Reading the interface of a minibinder against a Shewanella GreA/GreB domain protein

The starting design is an 82-residue helical minibinder that lies across two patches of its target, a transcription elongation factor GreA/GreB C-terminal domain-containing protein from Shewanella.

Target sequence: MNKSILLTEILKQLDAIKLSAEKAANQAHETATHSETVARSKYETFGLEASYLAHGQAQRVAQCSMDLKAFTELNLCAFNDETPIGLGALVVIMDEKDDEQSLFIGPGAGGVKFSMKVDNQALAEDVEVMVITPSSPLGNALMGRMLDDTVVINIGDNRKEYEIIAVY

Starting design: QLSIDEILELFMAATDGKPTPYTIEELIEILEDTIDAIEKAESGEEMTEDQFDFYIKFAGDEPEWIKGFAKAMLRILKKMAQ

The binder's helix 3 sets Phe52, Tyr55 and Ile56 against a nonpolar patch formed by target Pro137, Leu138, Ile153 and Ile155, while the backbone of the preceding loop hydrogen-bonds to target Asp157 and Asn158. Helix 4 rests along the target helix bearing Glu49, Tyr52 and Arg60.

All structures and binding changes here are computed predictions, not observations. Each step mutates the template, meaning the best binder so far, and its mutations carry forward only if the variant ranks higher.

What does E62D+R75K+K79R do, given that binder Glu62 has no steady partner while Arg75 and Lys79 form salt bridges with target Glu49? It is predicted to be tolerated, and the template stays. Asp62 remains free, Lys75 only grazes target Glu49, and Arg79 keeps its bridge. Preserving every charge probably limits the effect.

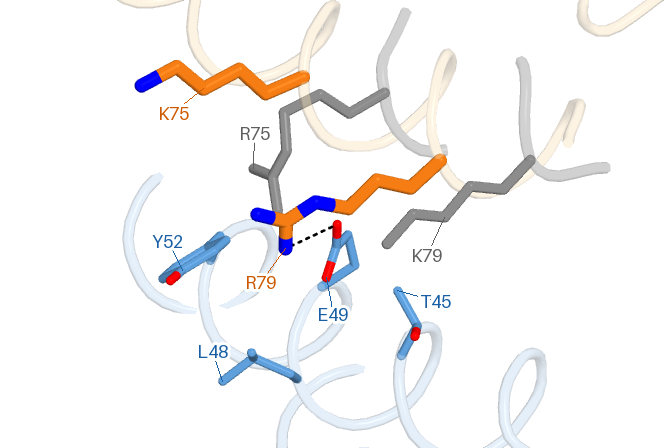
K79R and R75K near target Thr45, Glu49 and Tyr52, with old side chains gray, new ones orange and target residues blue. Only one of the repeated predictions is pictured each time, with dashes for its possible hydrogen bonds; a bond that most other predictions lack is treated as absent in the text.

Binder Met47, in the loop before helix 3, leans on target Asn158 and bonds to it through the backbone. How does M47L fare? It ranks about level. Leu47 keeps both interactions, which suggests that another nonpolar side chain of similar size serves equally well.

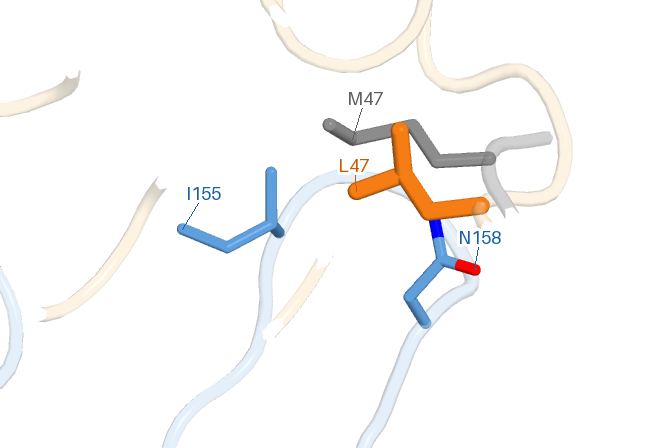
M47L beside target Ile155 and Asn158.

Binder Gly44 pairs backbones with target Asp157, Phe52 covers target Ile153 and Ile155, and Ile56 nestles against target Pro137, Leu138 and Tyr162. What follows from G44R+F52Y+I56Y? The variant is predicted to bind far more weakly, and it cannot be placed reliably. Added bulk and hydroxyls may disrupt the nonpolar patch, or the loop may need glycine's flexibility, but this step cannot separate the causes.

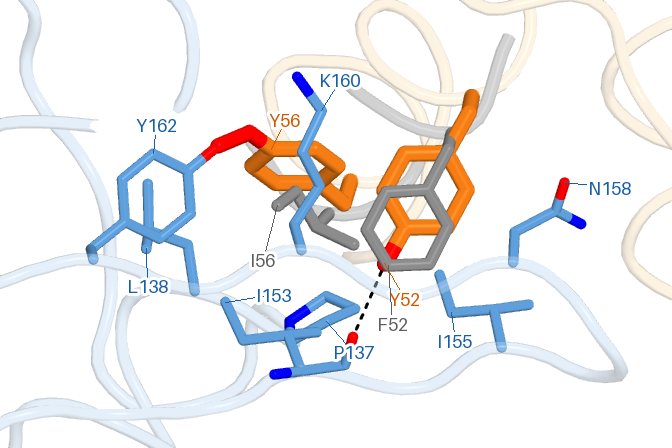
I56Y and F52Y among target Pro137, Leu138, Ile153, Ile155 and Tyr162.

What happens when R75M removes the helix 4 charge that pairs with target Glu49? The mutation is predicted to be tolerated. Met75 rests against that glutamate without a salt bridge, so this charge pair appears dispensable, perhaps because binder Lys79 offers another.

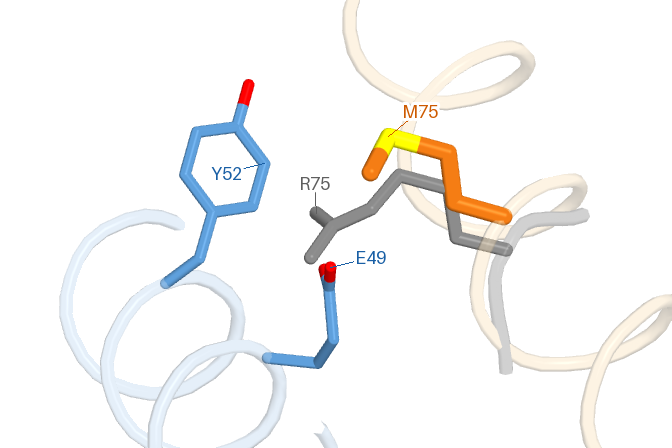
R75M beside target Glu49 and Tyr52.

In helix 3, binder Phe58 lies over target Gly110 and Gly111. Where does F58P rank? It ranks far lower, with no dependable binding arrangement. Proline lacks the backbone hydrogen that a helix uses, so it probably distorts this part of the interface.

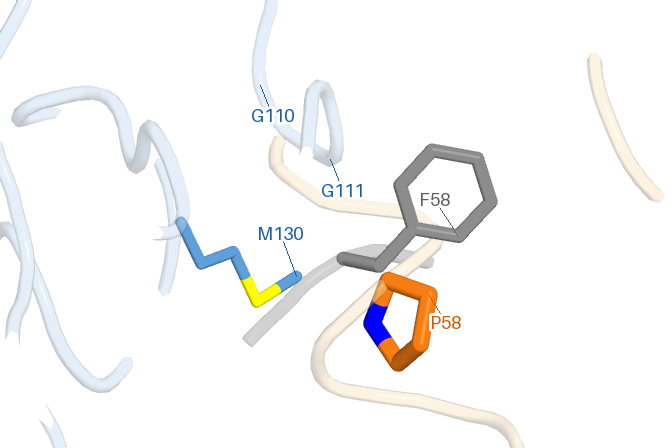
F58P, laid onto the earlier design's pose, near target Gly110, Gly111 and Met130.

Binder Met73 in helix 4 hardly reaches target Leu53. What is expected of M73L? It is expected to help, and the variant becomes the template. Leu73 settles against target Leu53 and the binder shifts: in helix 1, Asp5 meets target Ile17 and forms a salt bridge with target Arg60, while Leu8 meets target Ala24. The gain may owe as much to this repositioning as to the local fit.

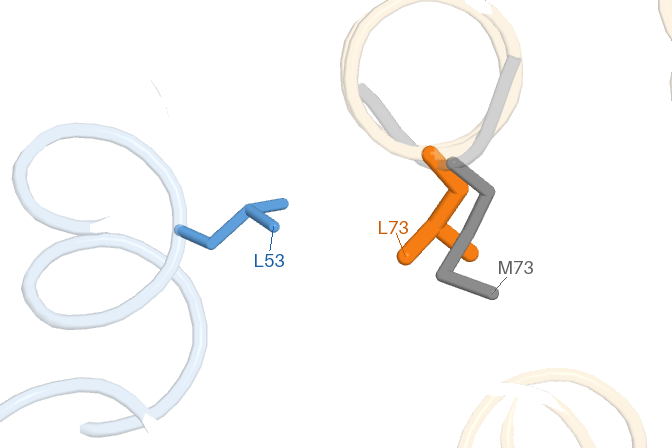
M73L beside target Leu53.

Binder Leu8 now touches target Ala24 and Gln57, Phe52 sits on the nonpolar patch, and Trp65 lies against target Arg60. How does L8V+F52R+W65V compare? It is predicted to be severely damaging, and no trustworthy placement emerges. The valines shrink two contacting side chains while arginine brings charge to a greasy surface, and any of these could be responsible.

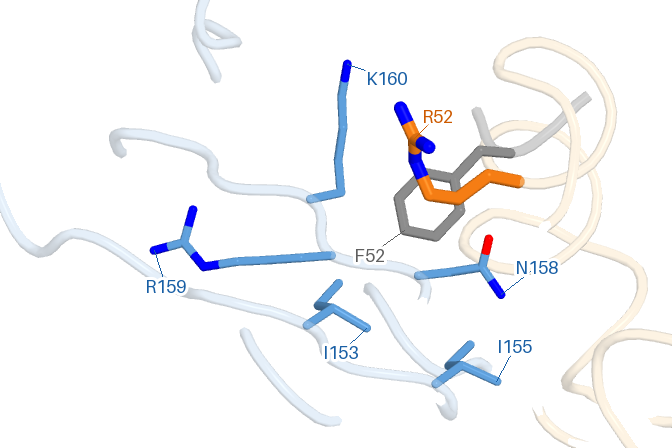
F52R among target Ile153, Ile155, Asn158, Arg159 and Lys160.

What about M47I+F52Q+D61I, where binder Met47 contacts target Asn158, Phe52 covers target Ile153 and Ile155, and Asp61 hydrogen-bonds to target Thr133? This variant ranks far lower, its position too uncertain for contacts to be read. Losing the aromatic ring or the aspartate's hydrogen bond is a plausible cause. Suspicion gathers on Phe52, although it has changed only alongside other residues.

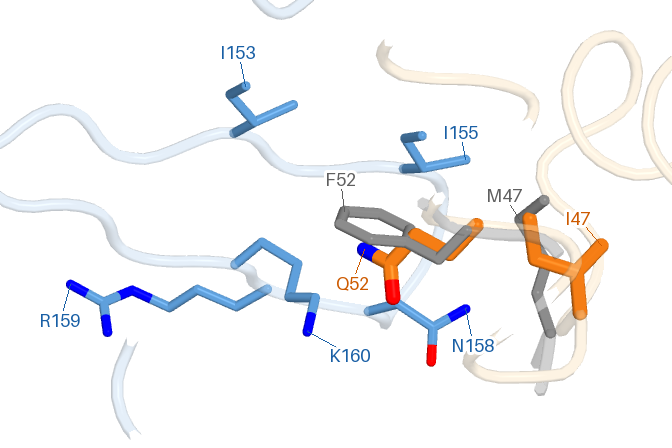
F52Q and M47I near target Ile153, Ile155 and Asn158.

Binder Tyr55 in helix 3 spans target Pro137 and Ile155. What does Y55R bring? The variant is predicted to bind more weakly. Arg55 merely brushes those residues, and a new salt bridge from binder Glu6 to target Lys113 does not make up the difference. A flat ring probably covers this nonpolar surface better than a flexible, charged chain.

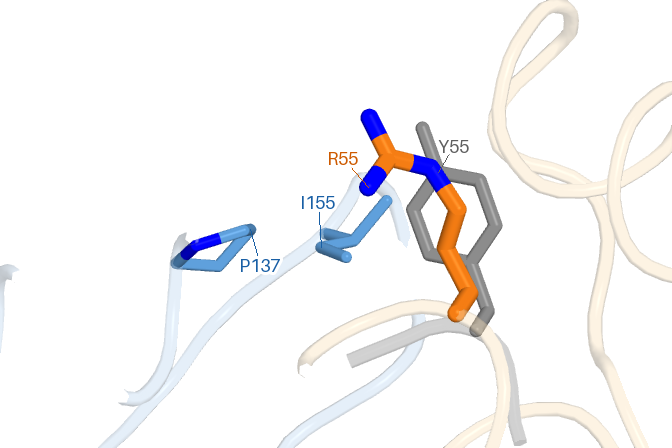
Y55R beside target Pro137 and Ile155.

At the binder's amino terminus, Gln1 makes only glancing contact with target Lys113. How does Q1M turn out? It is predicted to be advantageous and joins M73L in the template. Met1 is no more engaged, although binder Asp53 gains a salt bridge with target Lys160 and a hydrogen bond to target Tyr162. The mutated residue's own contacts do not explain the gain.

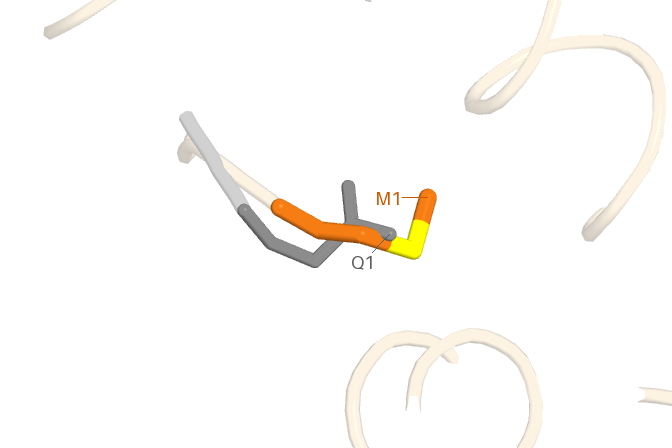
Q1M, with no target residue close enough to be drawn.

Binder Ala41 in helix 2 just skims target Ile155. What is the effect of A41I? It is expected to hurt badly. Ile41 finds no steady partner, and the binder loses the Gly44 backbone bond to target Asp157, the Phe52 contact with target Ile153 and the Asp53 bridge to target Lys160. Despite new contacts elsewhere, the branched side chain seems to push the neighboring loop and helix out of place.

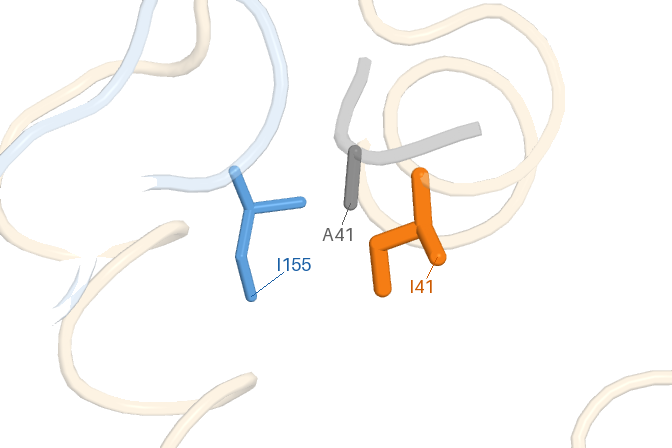
A41I beside target Ile155.

How does F58N affect the spot where binder Phe58 covers target Gly110 and Gly111? Predicted binding is essentially unchanged. Asn58 retains only the contact with target Gly111, which suggests that the ring is optional and that proline's penalty comes from the backbone.

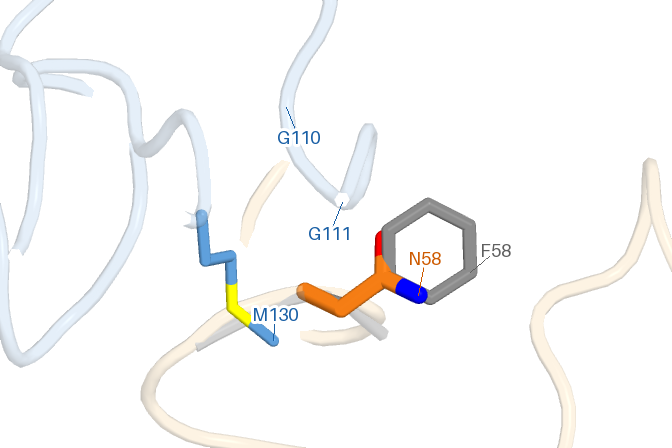
F58N near target Gly110, Gly111 and Met130.

Binder Leu8 touches target Ala24 and Gln57, Met47 touches target Asn158, and Lys57 hydrogen-bonds to target Gln101 while lying along target Met130 and Leu138. Where does L8Y+M47L+K57M land? It ranks lower. All three keep their neighbors, but Met57 cannot make lysine's hydrogen bond. Helix 1 picks up target Lys42 and Phe46, while binder Gly44 loses its bond to target Asp157. Since M47L alone is tolerated on an earlier template, the bulkier Tyr8 or the missing lysine is the likelier cause.

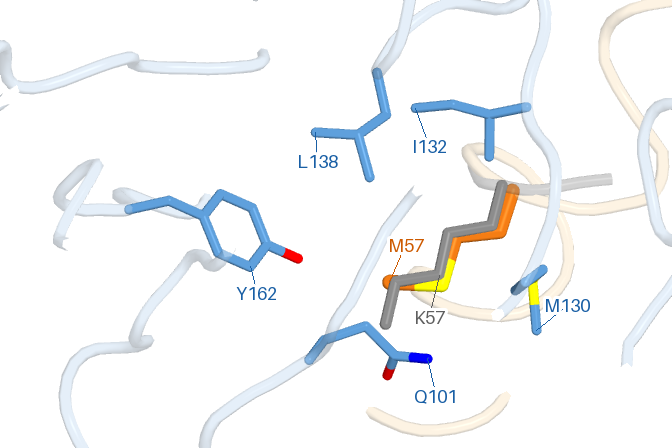
K57M among target Gln101, Met130, Ile132 and Leu138.

Along helix 4, binder Phe69 meets target Leu53, Gly56 and Gln57, Ile76 meets target Phe46 and Glu49, and Lys79 now meets target Thr45 and Phe46. What comes of F69Y+I76V+K79R? The set is predicted to be tolerated. Tyr69 keeps the same partners, Val76 adds target Leu53, and Arg79 hydrogen-bonds to target Thr45 and bridges to target Glu49. Losses elsewhere, including binder Asp53's polar links, may cancel these gains.

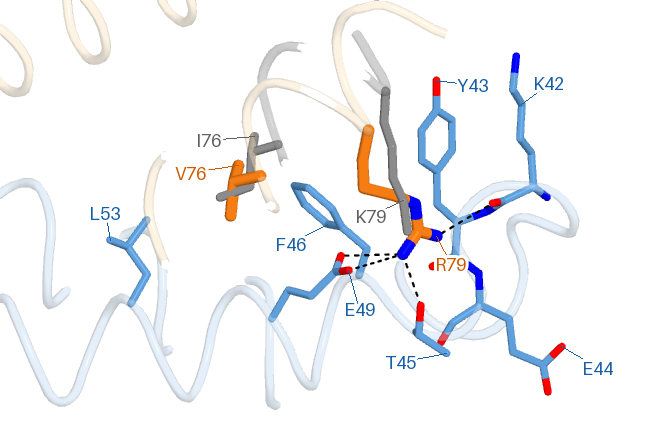
K79R and I76V near target Thr45, Phe46, Glu49 and Leu53.

What if F58S puts a small polar side chain where the binder's ring covers target Gly110 and Gly111? The rank is about the same. Ser58 scarcely reaches either glycine, further evidence that this contact contributes little.

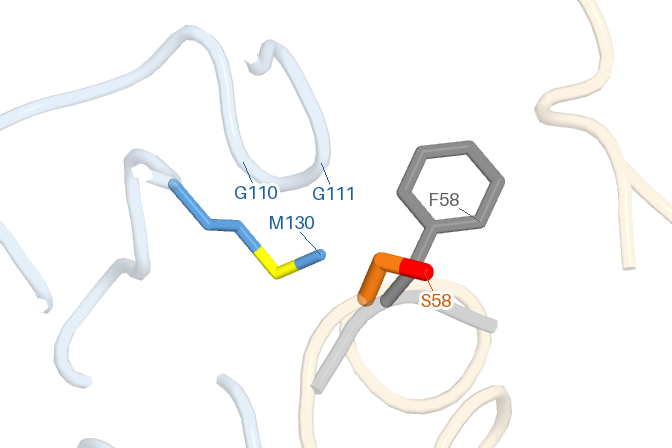
F58S near target Gly110, Gly111 and Met130.

Binder Phe69 and Leu73 share target Leu53, with Phe69 also against target Gly56 and Gln57, and Lys79 against target Thr45 and Phe46. How does F69Q+L73M+K79R perform? The variant is predicted to bind more tightly and becomes the template. Gln69 hydrogen-bonds to target Gln57 while keeping its other neighbors, the restored Met73 holds target Leu53, and Arg79 rests on target Phe46. Binder Thr15 and Trp65 gain hydrogen bonds to target Gln27 and the Gly56 backbone, respectively. Pairing two glutamines may help, but no variant isolates that mutation.

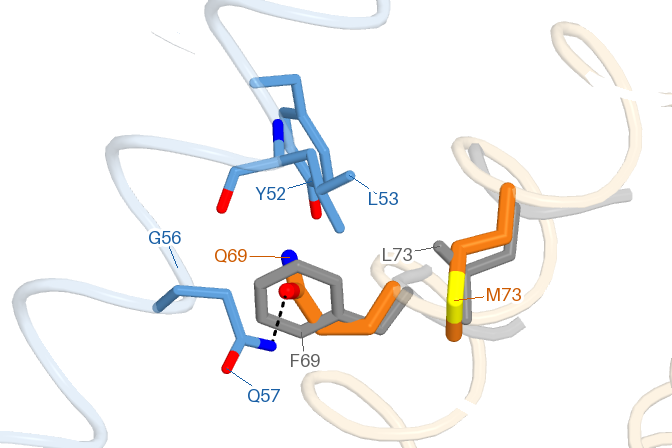
F69Q and L73M near target Tyr52, Leu53, Gly56 and Gln57.

In this template, binder Arg75 lies against target Glu49 and forms a salt bridge with it. What does R75K do on its own? It is predicted to be neutral. Lys75 keeps both interactions, so either positive side chain appears adequate.

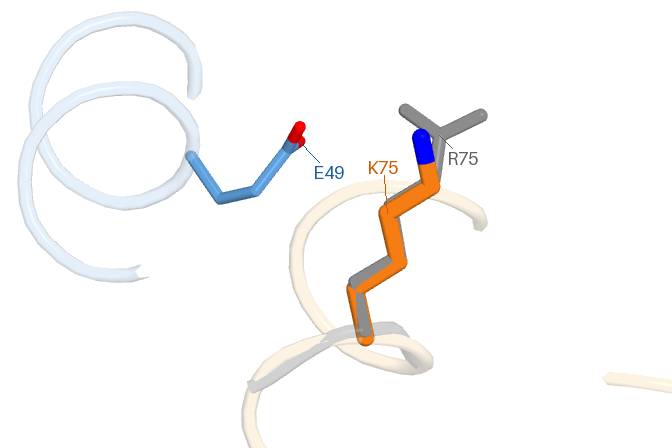
R75K beside target Glu49.

Binder Asp53 in helix 3 now only grazes target Tyr162. How does D53Q rank? It comes out about even with the template. Gln53 hydrogen-bonds to target Gln101 and Tyr162, but the salt bridges from binder Glu49 to target Lys97 and from binder Arg75 to target Glu49 disappear, as does a like-charge approach to target Asp95. These changes may roughly balance.

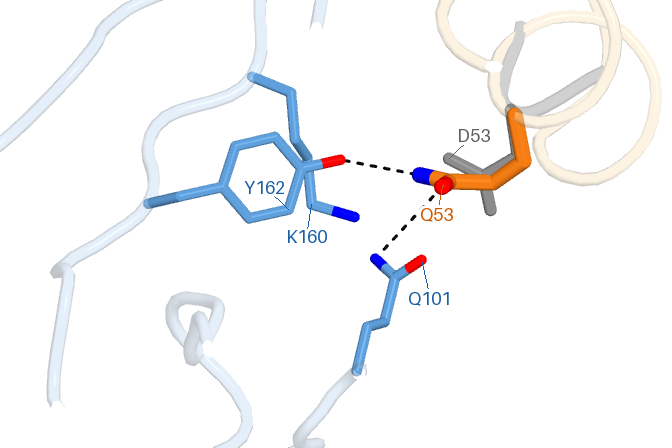
D53Q near target Gln101, Lys160 and Tyr162.

The best design overall is the template produced by F69Q+L73M+K79R. Because position 73 returns to methionine, it differs from the start by Q1M+F69Q+K79R. It ranks far higher than the start, and its interface is modelled with confidence.

Final design: MLSIDEILELFMAATDGKPTPYTIEELIEILEDTIDAIEKAESGEEMTEDQFDFYIKFAGDEPEWIKGQAKAMLRILKRMAQ

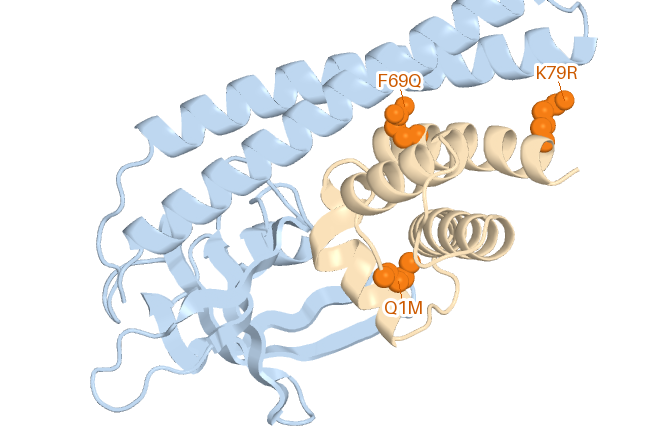
The whole final complex, with the target pale blue, the binder pale orange and the side chains that differ from the start as orange spheres.

The predictions favor a binder whose helix 3 covers target Pro137, Leu138, Ile153 and Ile155 with aromatic and aliphatic side chains. The case for binder Tyr55 is direct, while that for Phe52 and Ile56 rests on their contacts and on combined mutations. Around this core, the higher-ranking designs keep hydrogen bonds from the Gly44 to Met47 loop to target Asp157 and Asn158, from Lys57 to target Gln101, and from Asp61 to target Thr133.

On the target's helical face, the predictions favor an engaged helix 1, binder Trp65 against target Arg60, and leucine or methionine at position 73 seated on target Leu53, with Gln69 reaching target Gln57 in the best combination. Binder positions 47, 53, 75 and 79 allow some variety, and position 58 accepts small polar residues. The changes to avoid are proline at 58, branched bulk at 41, arginine at 55, and combinations that bring charged, polar or larger side chains onto the nonpolar patch.